Engineer: The target is a segment of the bovine cation-independent mannose-6-phosphate receptor: LLCGVSDGKQRFDLSALARHSELEQNWEAVDGSQREAEKKHFFINICHRVLQTGQARGCPEDAAVCAVDKNGSKNLGRFISSPTREKGNIQLSYSDGDECGGGQKIITNITLMCKPGDLESAPVLTTSRADGCFYEFEWRTAAACVL

The starting antibody Fv, with each chain numbered sequentially, is: VH: QVQLVQSGAEVKKPGASVKVSCKAFGYTFTVYTMHWVRQAPGQGLEWVGWIRPDKGGTNYAQKFQGRVTMTRDTSISTAYMELSRLRSDDTAVYYCAREPWYSYGFFDSWGQGTMVTVSS VL: DIQMTQSPSSVSASVGDRVTIACQASQYIINYLNWYQQRPGKAPQLLIYAASSLQSGVPSRFSGSGSGTDFTLTINSLQPEDFATYYCQQSWVIPTTFGGGTKLEIK

The predicted pose of the binder on its target:
């Protein structure tokens, strides 16, 4: 598996976003469309499983995205595919998450967009499908810029 | 009005098993993680493990792996801890304690404790 | 596992005194450090969470400080009900671990 993508002309490397040690913190997003007691918190890593620290300490060991809410924690997808180019952006598709009904397993897509000079941004939840089987995040970051 | 009420003291012989219960009152049982913590006489606190009551997922401290089983019955808001193959150094007060589902990992309510004495 | 070292192991003090209890983590835990009071024969009770946040109902004479690896619980103007054992707990990783305790006795 690679933490980057090349299309023969341009090269991209997401490794700066990966969090590897328990001294670091996962990236976070919150579903702010819900009341506080119903809020879902998302812990995200790039090209690596979520670190089981802090608020994410109970997350499934192999999740690359983990959701935590009042009912516990869920695996929203594993890092088992390399990033790809999509319409001028970079996409990570994390798949093989927890079961979510009808024999389906949760998939999470992260679309990373170049924003020069910004390494302090965070991913933003853009889609939370009603059946709980698909999540989408967008992330504007210098790490998504061409090398 | 949050309250955790534990089962009574137990005296056991080495090699036996004990099952301690912890009944929750005053909150939604399935929303909080239930921890078990023990304290040997005159000693400090030692974490045994946790159970998430909604789906029954558990996590045990390595030293208890293979000897402890945590379960729950959500219909009566009760968590259980069973410890098998008891030995004298398992003599302790066993506490249940709850943790809010999204927190700094603190235990904001504790049961009164259950003394388990293991003697030959 | 993260080891928590608590000092002193015991302290003798008078009503009205200020007492400081230290807790050190074997590795960086940011502010995932919680403090408990345990009176004789009773279950522990939460005093402070996230290093410095006072739990509801806890008197303001209790305070916590620190981040990273070094943490302090301070009790200003001791009261008779404060004579108890105090424990710190790290909650950064599983297994959560406790300090060895500090027994506060009346002089």
């Amino acid at each position: 598996l690679l933490c980057g993508v090349s299309d023969g002309k341009q090269r991209f490397d997401l490794s700066a976003l990966a969090r590897h040690s328990e001294l670091e913190q996962n990236w976070e997003a919150v579903d702010g469309s819900q009341r506080e007691a119903e809020k879902k918190h998302f812990f995200i890593n790039i090209c690596h499983r979520v670190l089981q620290t802090g608020q994410a300490r109970g997350c499934p060991e192999d999740a690359a995205v983990c959701a935590v809410d009042k009912n516990g924690s869920k695996n929203l997808g594993r890092f088992i595919s390399s990033p790809t180019r999509e319409k001028g952006n970079i996409q990570l598709s994390y798949s093989d998450g927890d079961e979510c009904g009808g024999g389906q397993k949760i998939i999470t897509n992260i679309t990373l967009m170049c924003k020069p000079g910004d390494l302090e941004s965070a991913p933003v939840l853009t889609t939370s499908r009603a059946d709980g089987c698909f999540y989408e995040f967008e992330w504007r970051t210098a790490a998504a810029c061409v090398l | 009005q949050v309250q955790l009420v534990q089962s009574g003291a137990e005296v056991k012989k080495p090699g036996a098993s004990v099952k301690v219960s912890c009944k929750a009152f005053g909150y939604t049982f399935t929303v909080y993680t239930m921890h078990w913590v023990r304290q040997a006489p005159g000693q400090g606190l030692e974490w045994v493990g946790w159970i998430r009551p909604d789906k029954g997922g558990t996590n045990y401290a390595q030293k208890f792996q293979g000897r402890v089983t945590m379960t729950r019955d959500t219909s009566i808001s009760t968590a259980y801890m069973e410890l098998s193959r008891l030995r004298s150094d398992d003599t302790a007060v066993y506490y249940c304690a709850r943790e809010p589902w999204y927190s700094y990992g603190f235990f904001d309510s504790w049961g009164q404790g259950t003394m388990v004495t293991v003697s030959s | 596992d993260i080891q928590m070292t608590q000092s002193p192991s015991s302290v003798s003090a008078s009503v009205g005194d200020r007492v400081t209890i230290a807790c050190q983590a074997s590795q960086y835990i940011i502010n995932y450090l919680n403090w408990y009071q345990q009176r004789p024969g009773k279950a522990p009770q939460l005093l402070i969470y996230a290093a410095s946040s006072l739990q509801s109902g806890v008197p303001s004479r209790f305070s916590g400080s620190g981040s990273g690896t070094d943490f302090t619980l301070t009790i200003n103007s001791l009261q008779p009900e404060d004579f108890a054992t105090y424990y710190c707990q790290q909650s950064w990783v599983i297994p959560t671990t406790f300090g060895g305790g500090t027994k506060l006795e009346i002089k």

Analyst: Every structure and outcome here is a computed prediction, with no lab measurement behind it.

Engineer: Does the light-chain Val93Gln mutant, in CDR-L3, lose affinity for the target?

Analyst: No, predicted affinity is preserved, and the start remains the incumbent. Valine rests against target Thr53, whereas glutamine only grazes it and nearby Glu22, Gln52 and Arg57. That packing appears dispensable.

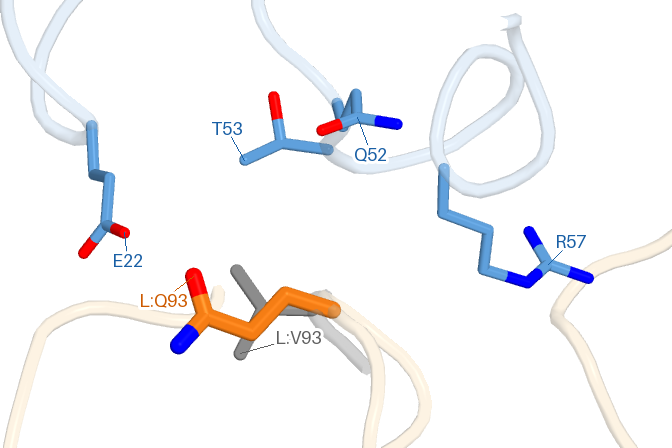
Light-chain Val93Gln, with the old side chain gray, the new one orange, and target Glu22, Gln52, Thr53 and Arg57 blue. Here and below, any dashes link polar atoms that lie close in one sampled model; the discussion ignores those that don't recur across predictions.

Engineer: Is binding lower or higher after light-chain Val93Glu?

Analyst: Far lower in the prediction, so valine stays. No reliable bound arrangement emerges to show what replaces its contact with target Thr53. Since the similarly sized glutamine is tolerated, negative charge is the likely problem, perhaps through repulsion from target Glu22.

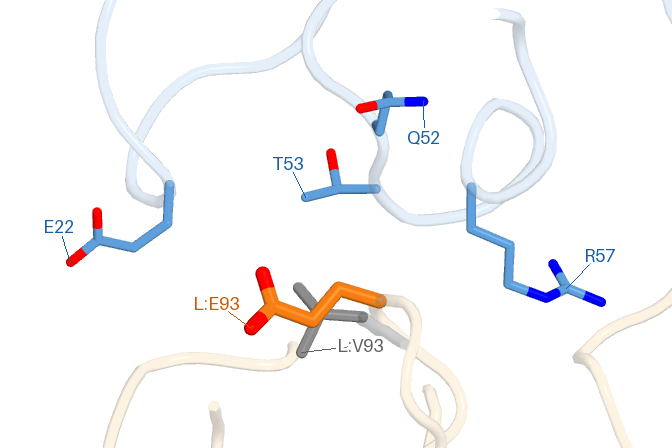
Light-chain Val93Glu with target Glu22, Gln52, Thr53 and Arg57.

Engineer: Does light-chain Ile30Asn, in CDR-L1, strengthen the antibody's hold?

Analyst: Yes, it strengthens predicted binding and becomes the incumbent. Isoleucine lies against target Gln25, while asparagine only brushes it. The contacts don't explain the gain, though a polar side chain may suit this polar neighbor better.

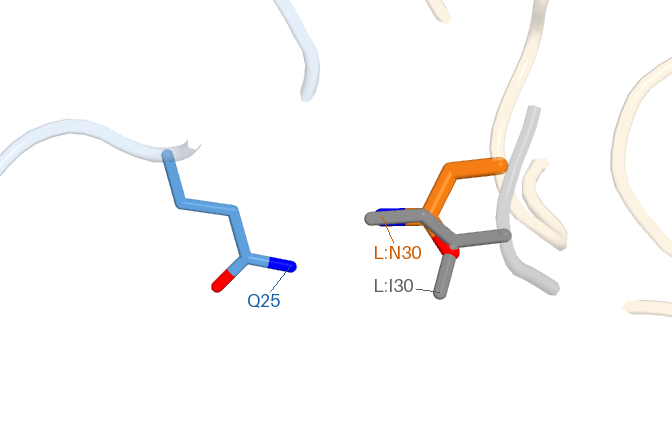
Light-chain Ile30Asn beside target Gln25.

Engineer: Does heavy-chain Val31Ser, in CDR-H1, cost affinity?

Analyst: No, computed affinity holds level, and the swap isn't kept. Valine and serine alike scarcely reach target Lys70, and the contacts gained and lost elsewhere bring no net benefit.

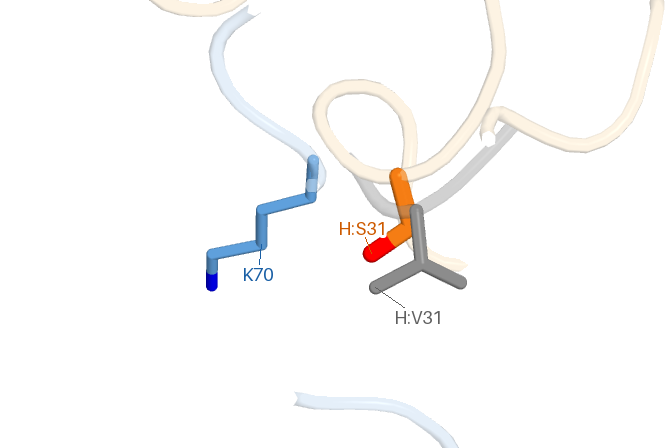
Heavy-chain Val31Ser beside target Lys70.

Engineer: Is binding lower or higher with heavy-chain Val31Glu?

Analyst: Higher, as modelled, making this the incumbent. Glutamate skims target Lys70, as valine does, and also Ala37. No salt bridge appears, but longer-range attraction to the lysine could explain why glutamate helps where serine doesn't.

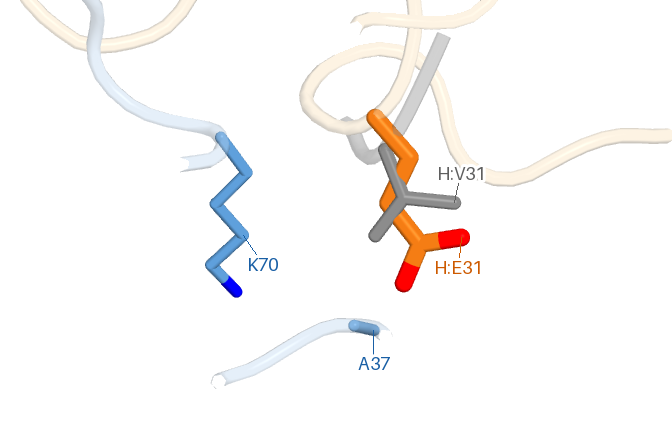
Heavy-chain Val31Glu with target Ala37 and Lys70.

Engineer: Does light-chain Trp92Gln, in CDR-L3, tighten the hold?

Analyst: No, predicted binding stays roughly where it is, so tryptophan remains. Both residues sit against target Thr53 and hydrogen-bond to Gly54, backbone to backbone. Glutamine trades packing against that glycine for further hydrogen bonding to its backbone, suggesting the large ring is replaceable.

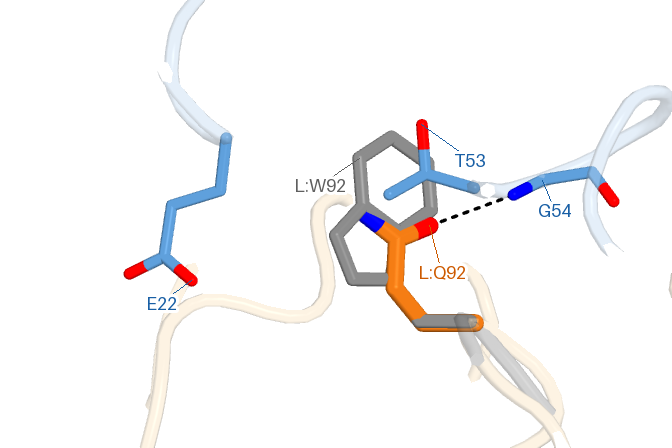
Light-chain Trp92Gln with target Glu22, Thr53 and Gly54.

Engineer: Does the light-chain Tyr32Asn mutant, in CDR-L1, lose affinity?

Analyst: Yes, the predicted loss is large, and tyrosine stays. It covers target Gly54 and hydrogen-bonds to Gln55, while the shorter asparagine hardly reaches the glycine. Heavy-chain Ser103 also loses its backbone bond to target Gln55. New contacts, including a salt bridge from heavy-chain Glu31 to target Lys70, apparently cannot compensate.

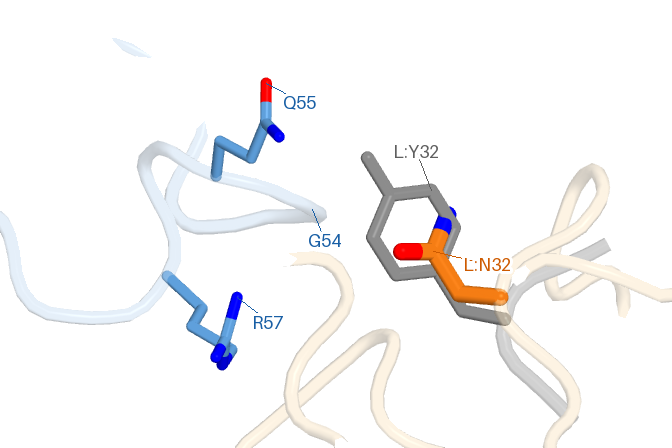
Light-chain Tyr32Asn with target Gly54, Gln55 and Arg57.

Engineer: Is binding lower or higher after heavy-chain Asp54His, in CDR-H2?

Analyst: Neither; the prediction is essentially the same, and the incumbent stands. Histidine keeps aspartate's packing against target Asn71 and adds a hydrogen bond to it, without evident benefit.

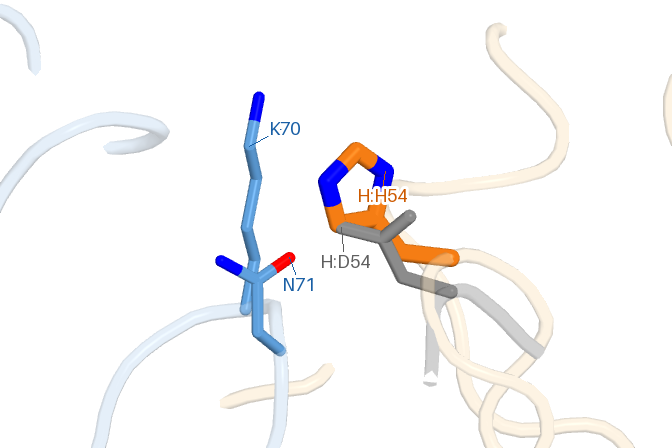
Heavy-chain Asp54His with target Lys70 and Asn71.

Engineer: Does heavy-chain Asp54Asn strengthen binding?

Analyst: Yes, slightly in the prediction, and it carries forward. Asparagine likewise keeps the packing and adds a hydrogen bond to target Asn71. Since histidine does that too, the bond alone isn't the explanation; a compact, neutral amide may simply fit better.

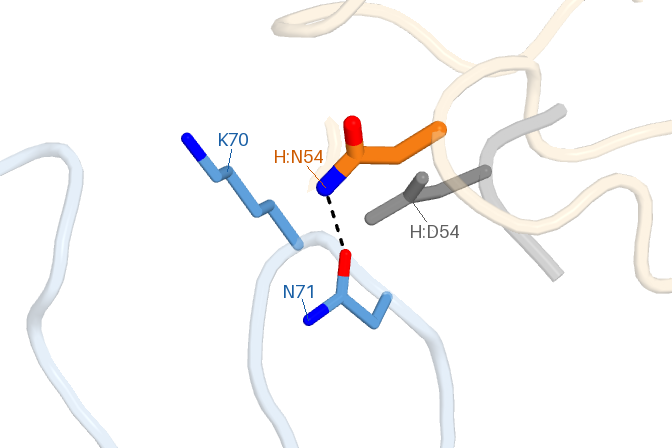
Heavy-chain Asp54Asn with target Lys70 and Asn71.

Engineer: Does heavy-chain Arg52Leu, also in CDR-H2, give up affinity?

Analyst: No, expected affinity is preserved, leaving the incumbent in place. Arginine leans on target Gly72, whereas leucine makes only glancing contact there and at Asn71. New packing between heavy-chain Trp50 and target Gly58 may offset that.

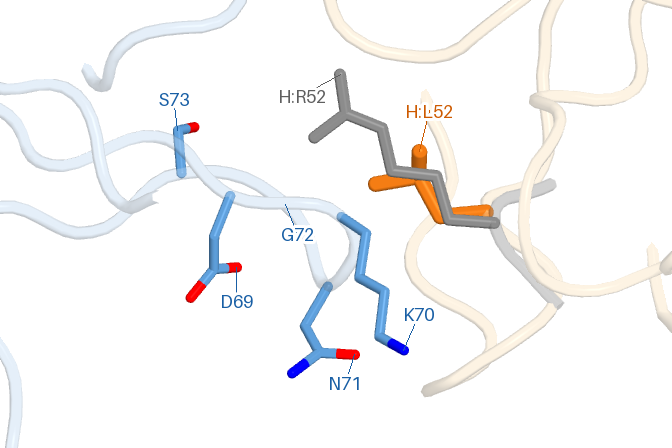
Heavy-chain Arg52Leu with the target stretch from Asp69 to Ser73.

Engineer: Is binding lower or higher after heavy-chain Glu31His?

Analyst: Lower, as computed, so glutamate stays. In the incumbent it nestles against target Ala37, while histidine settles against Lys70 instead, and some packing elsewhere disappears. With valine and serine also trailing glutamate, negative charge looks like the useful feature.

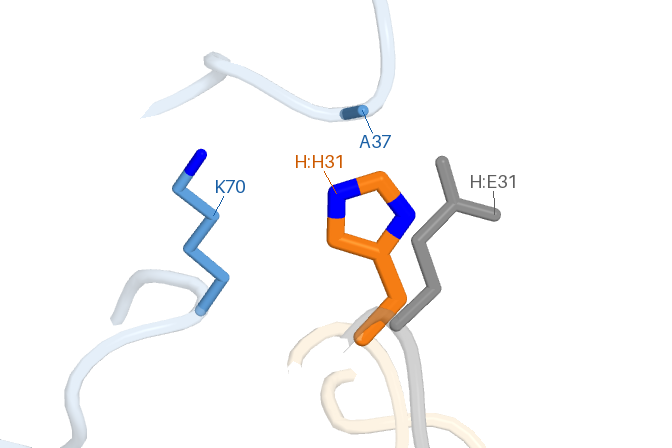
Heavy-chain Glu31His with target Ala37 and Lys70.

Engineer: Does heavy-chain Arg52Asn strengthen the hold?

Analyst: Yes, predicted binding strengthens slightly, giving a new incumbent. Contact with target Gly72 gives way to packing against Asn71 and a hydrogen bond to the Lys70 backbone. Heavy-chain Asn54 redirects its bond from target Asn71 to that same backbone. A short amide seems to suit this loop, offering bonds that leucine's side chain cannot.

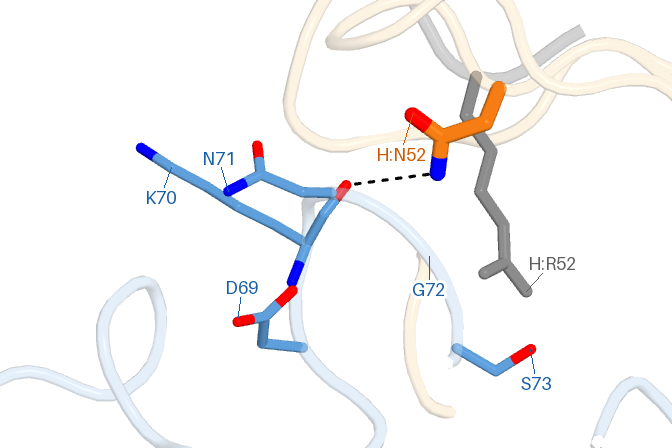
Heavy-chain Arg52Asn with the target stretch from Asp69 to Ser73.

Engineer: Does heavy-chain Lys55Tyr + Asn59His + Trp101His, spanning CDR-H2 and CDR-H3, lose affinity?

Analyst: Yes, modelled affinity falls, and none of these swaps is kept. Heavy-chain Tyr55 preserves lysine's contact with target Asn71, and heavy-chain His59 just grazes target Gly58. Heavy-chain Trp101 spreads across target Ala37, His41, Val68, Asp69 and Lys70, whereas histidine engages only the lysine, packing there and bonding to its backbone. Heavy-chain Asn52 and Asn54 lose their bonds to that backbone. The smaller ring is a plausible cause, but no mutant isolates it.

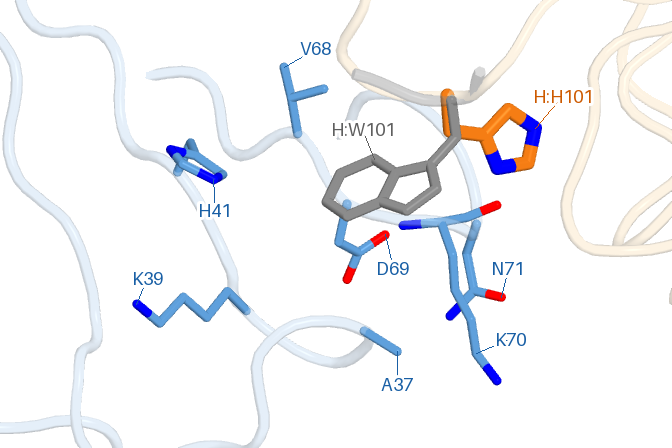
Heavy-chain Trp101His with target Ala37, Lys39, His41 and Val68 through Asn71.

Engineer: Is binding lower or higher after heavy-chain Asn59Arg + light-chain Asn30Arg + light-chain Thr96Tyr?

Analyst: Slightly higher by prediction, and all are kept. Neither heavy-chain Asn59 nor light-chain Thr96, in CDR-L3, touches the target consistently. Their longer replacements do: arginine hydrogen-bonds to the target Gly58 backbone, and tyrosine lies against and hydrogen-bonds to target Arg57. Light-chain Arg30, like asparagine, only brushes target Gln25. Added reach may help, but the credit belongs to the set.

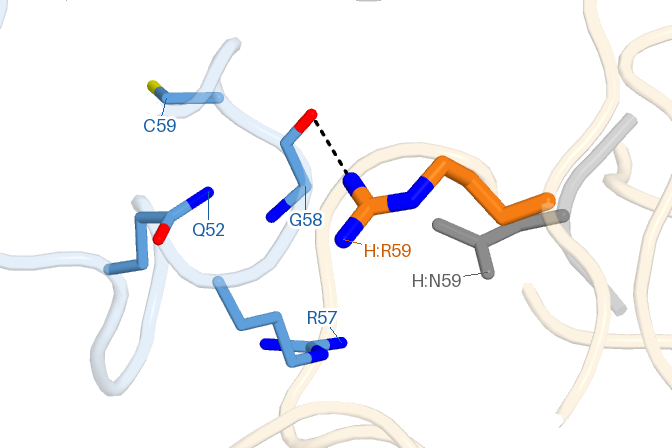
Heavy-chain Asn59Arg with target Gln52, Arg57, Gly58 and Cys59.

Engineer: Does heavy-chain Tyr102Gln, in CDR-H3, strengthen binding?

Analyst: No, predicted binding gets weaker, so tyrosine stays. Glutamine retains the hydrogen bond and packing with target His41 but gives up Phe43, Gln55 and Val68. The ring's coverage of this partly hydrophobic patch probably matters.

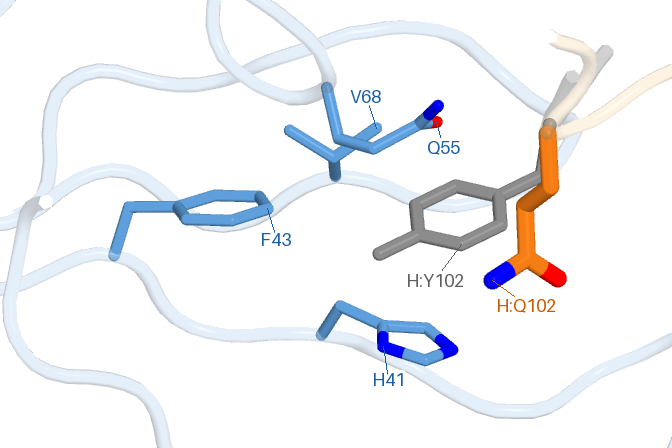
Heavy-chain Tyr102Gln with target His41, Phe43, Gln55 and Val68.

Engineer: Which design ranks best overall?

Analyst: The one carrying heavy-chain Val31Glu + Arg52Asn + Asp54Asn + Asn59Arg and light-chain Ile30Arg + Thr96Tyr, predicted to bind far better than the start: VH: QVQLVQSGAEVKKPGASVKVSCKAFGYTFTEYTMHWVRQAPGQGLEWVGWINPNKGGTRYAQKFQGRVTMTRDTSISTAYMELSRLRSDDTAVYYCAREPWYSYGFFDSWGQGTMVTVSS VL: DIQMTQSPSSVSASVGDRVTIACQASQYIRNYLNWYQQRPGKAPQLLIYAASSLQSGVPSRFSGSGSGTDFTLTINSLQPEDFATYYCQQSWVIPYTFGGGTKLEIK

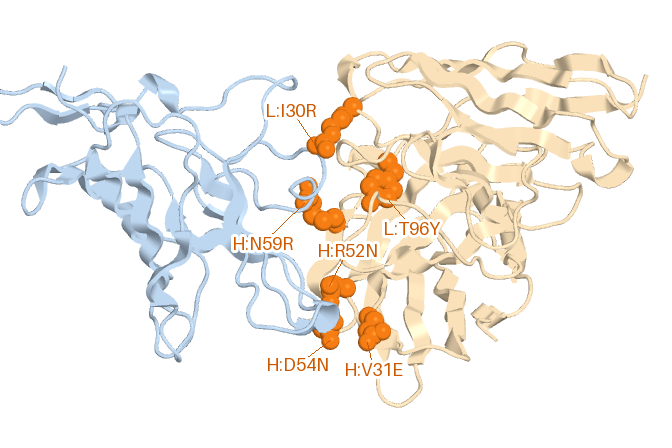
The final complex, with the target pale blue, the antibody pale orange and side chains that differ from the start as orange spheres.

Engineer: What does this target want from a binder?

Analyst: The predictions favor an aromatic core: light-chain Tyr32 against target Gly54 and Gln55, and heavy-chain Tyr102, probably with Trp101, over the target strands bearing His41 and Val68. Target Arg57 is held by a salt bridge from heavy-chain Glu99 and by light-chain Ile94 and Tyr96, though that tyrosine and heavy-chain Arg59 are supported only as part of a combination.

Around the core, they favor an acid at heavy-chain 31, near target Lys70, and small neutral amides at heavy-chain 52 and 54 to bond with that lysine's backbone. Light-chain 30 seems to prefer a polar residue, and light-chain 92 and 93 each tolerate glutamine. They argue against negative charge at light-chain 93 and against shrinking the core aromatics, even when the replacement still makes a hydrogen bond.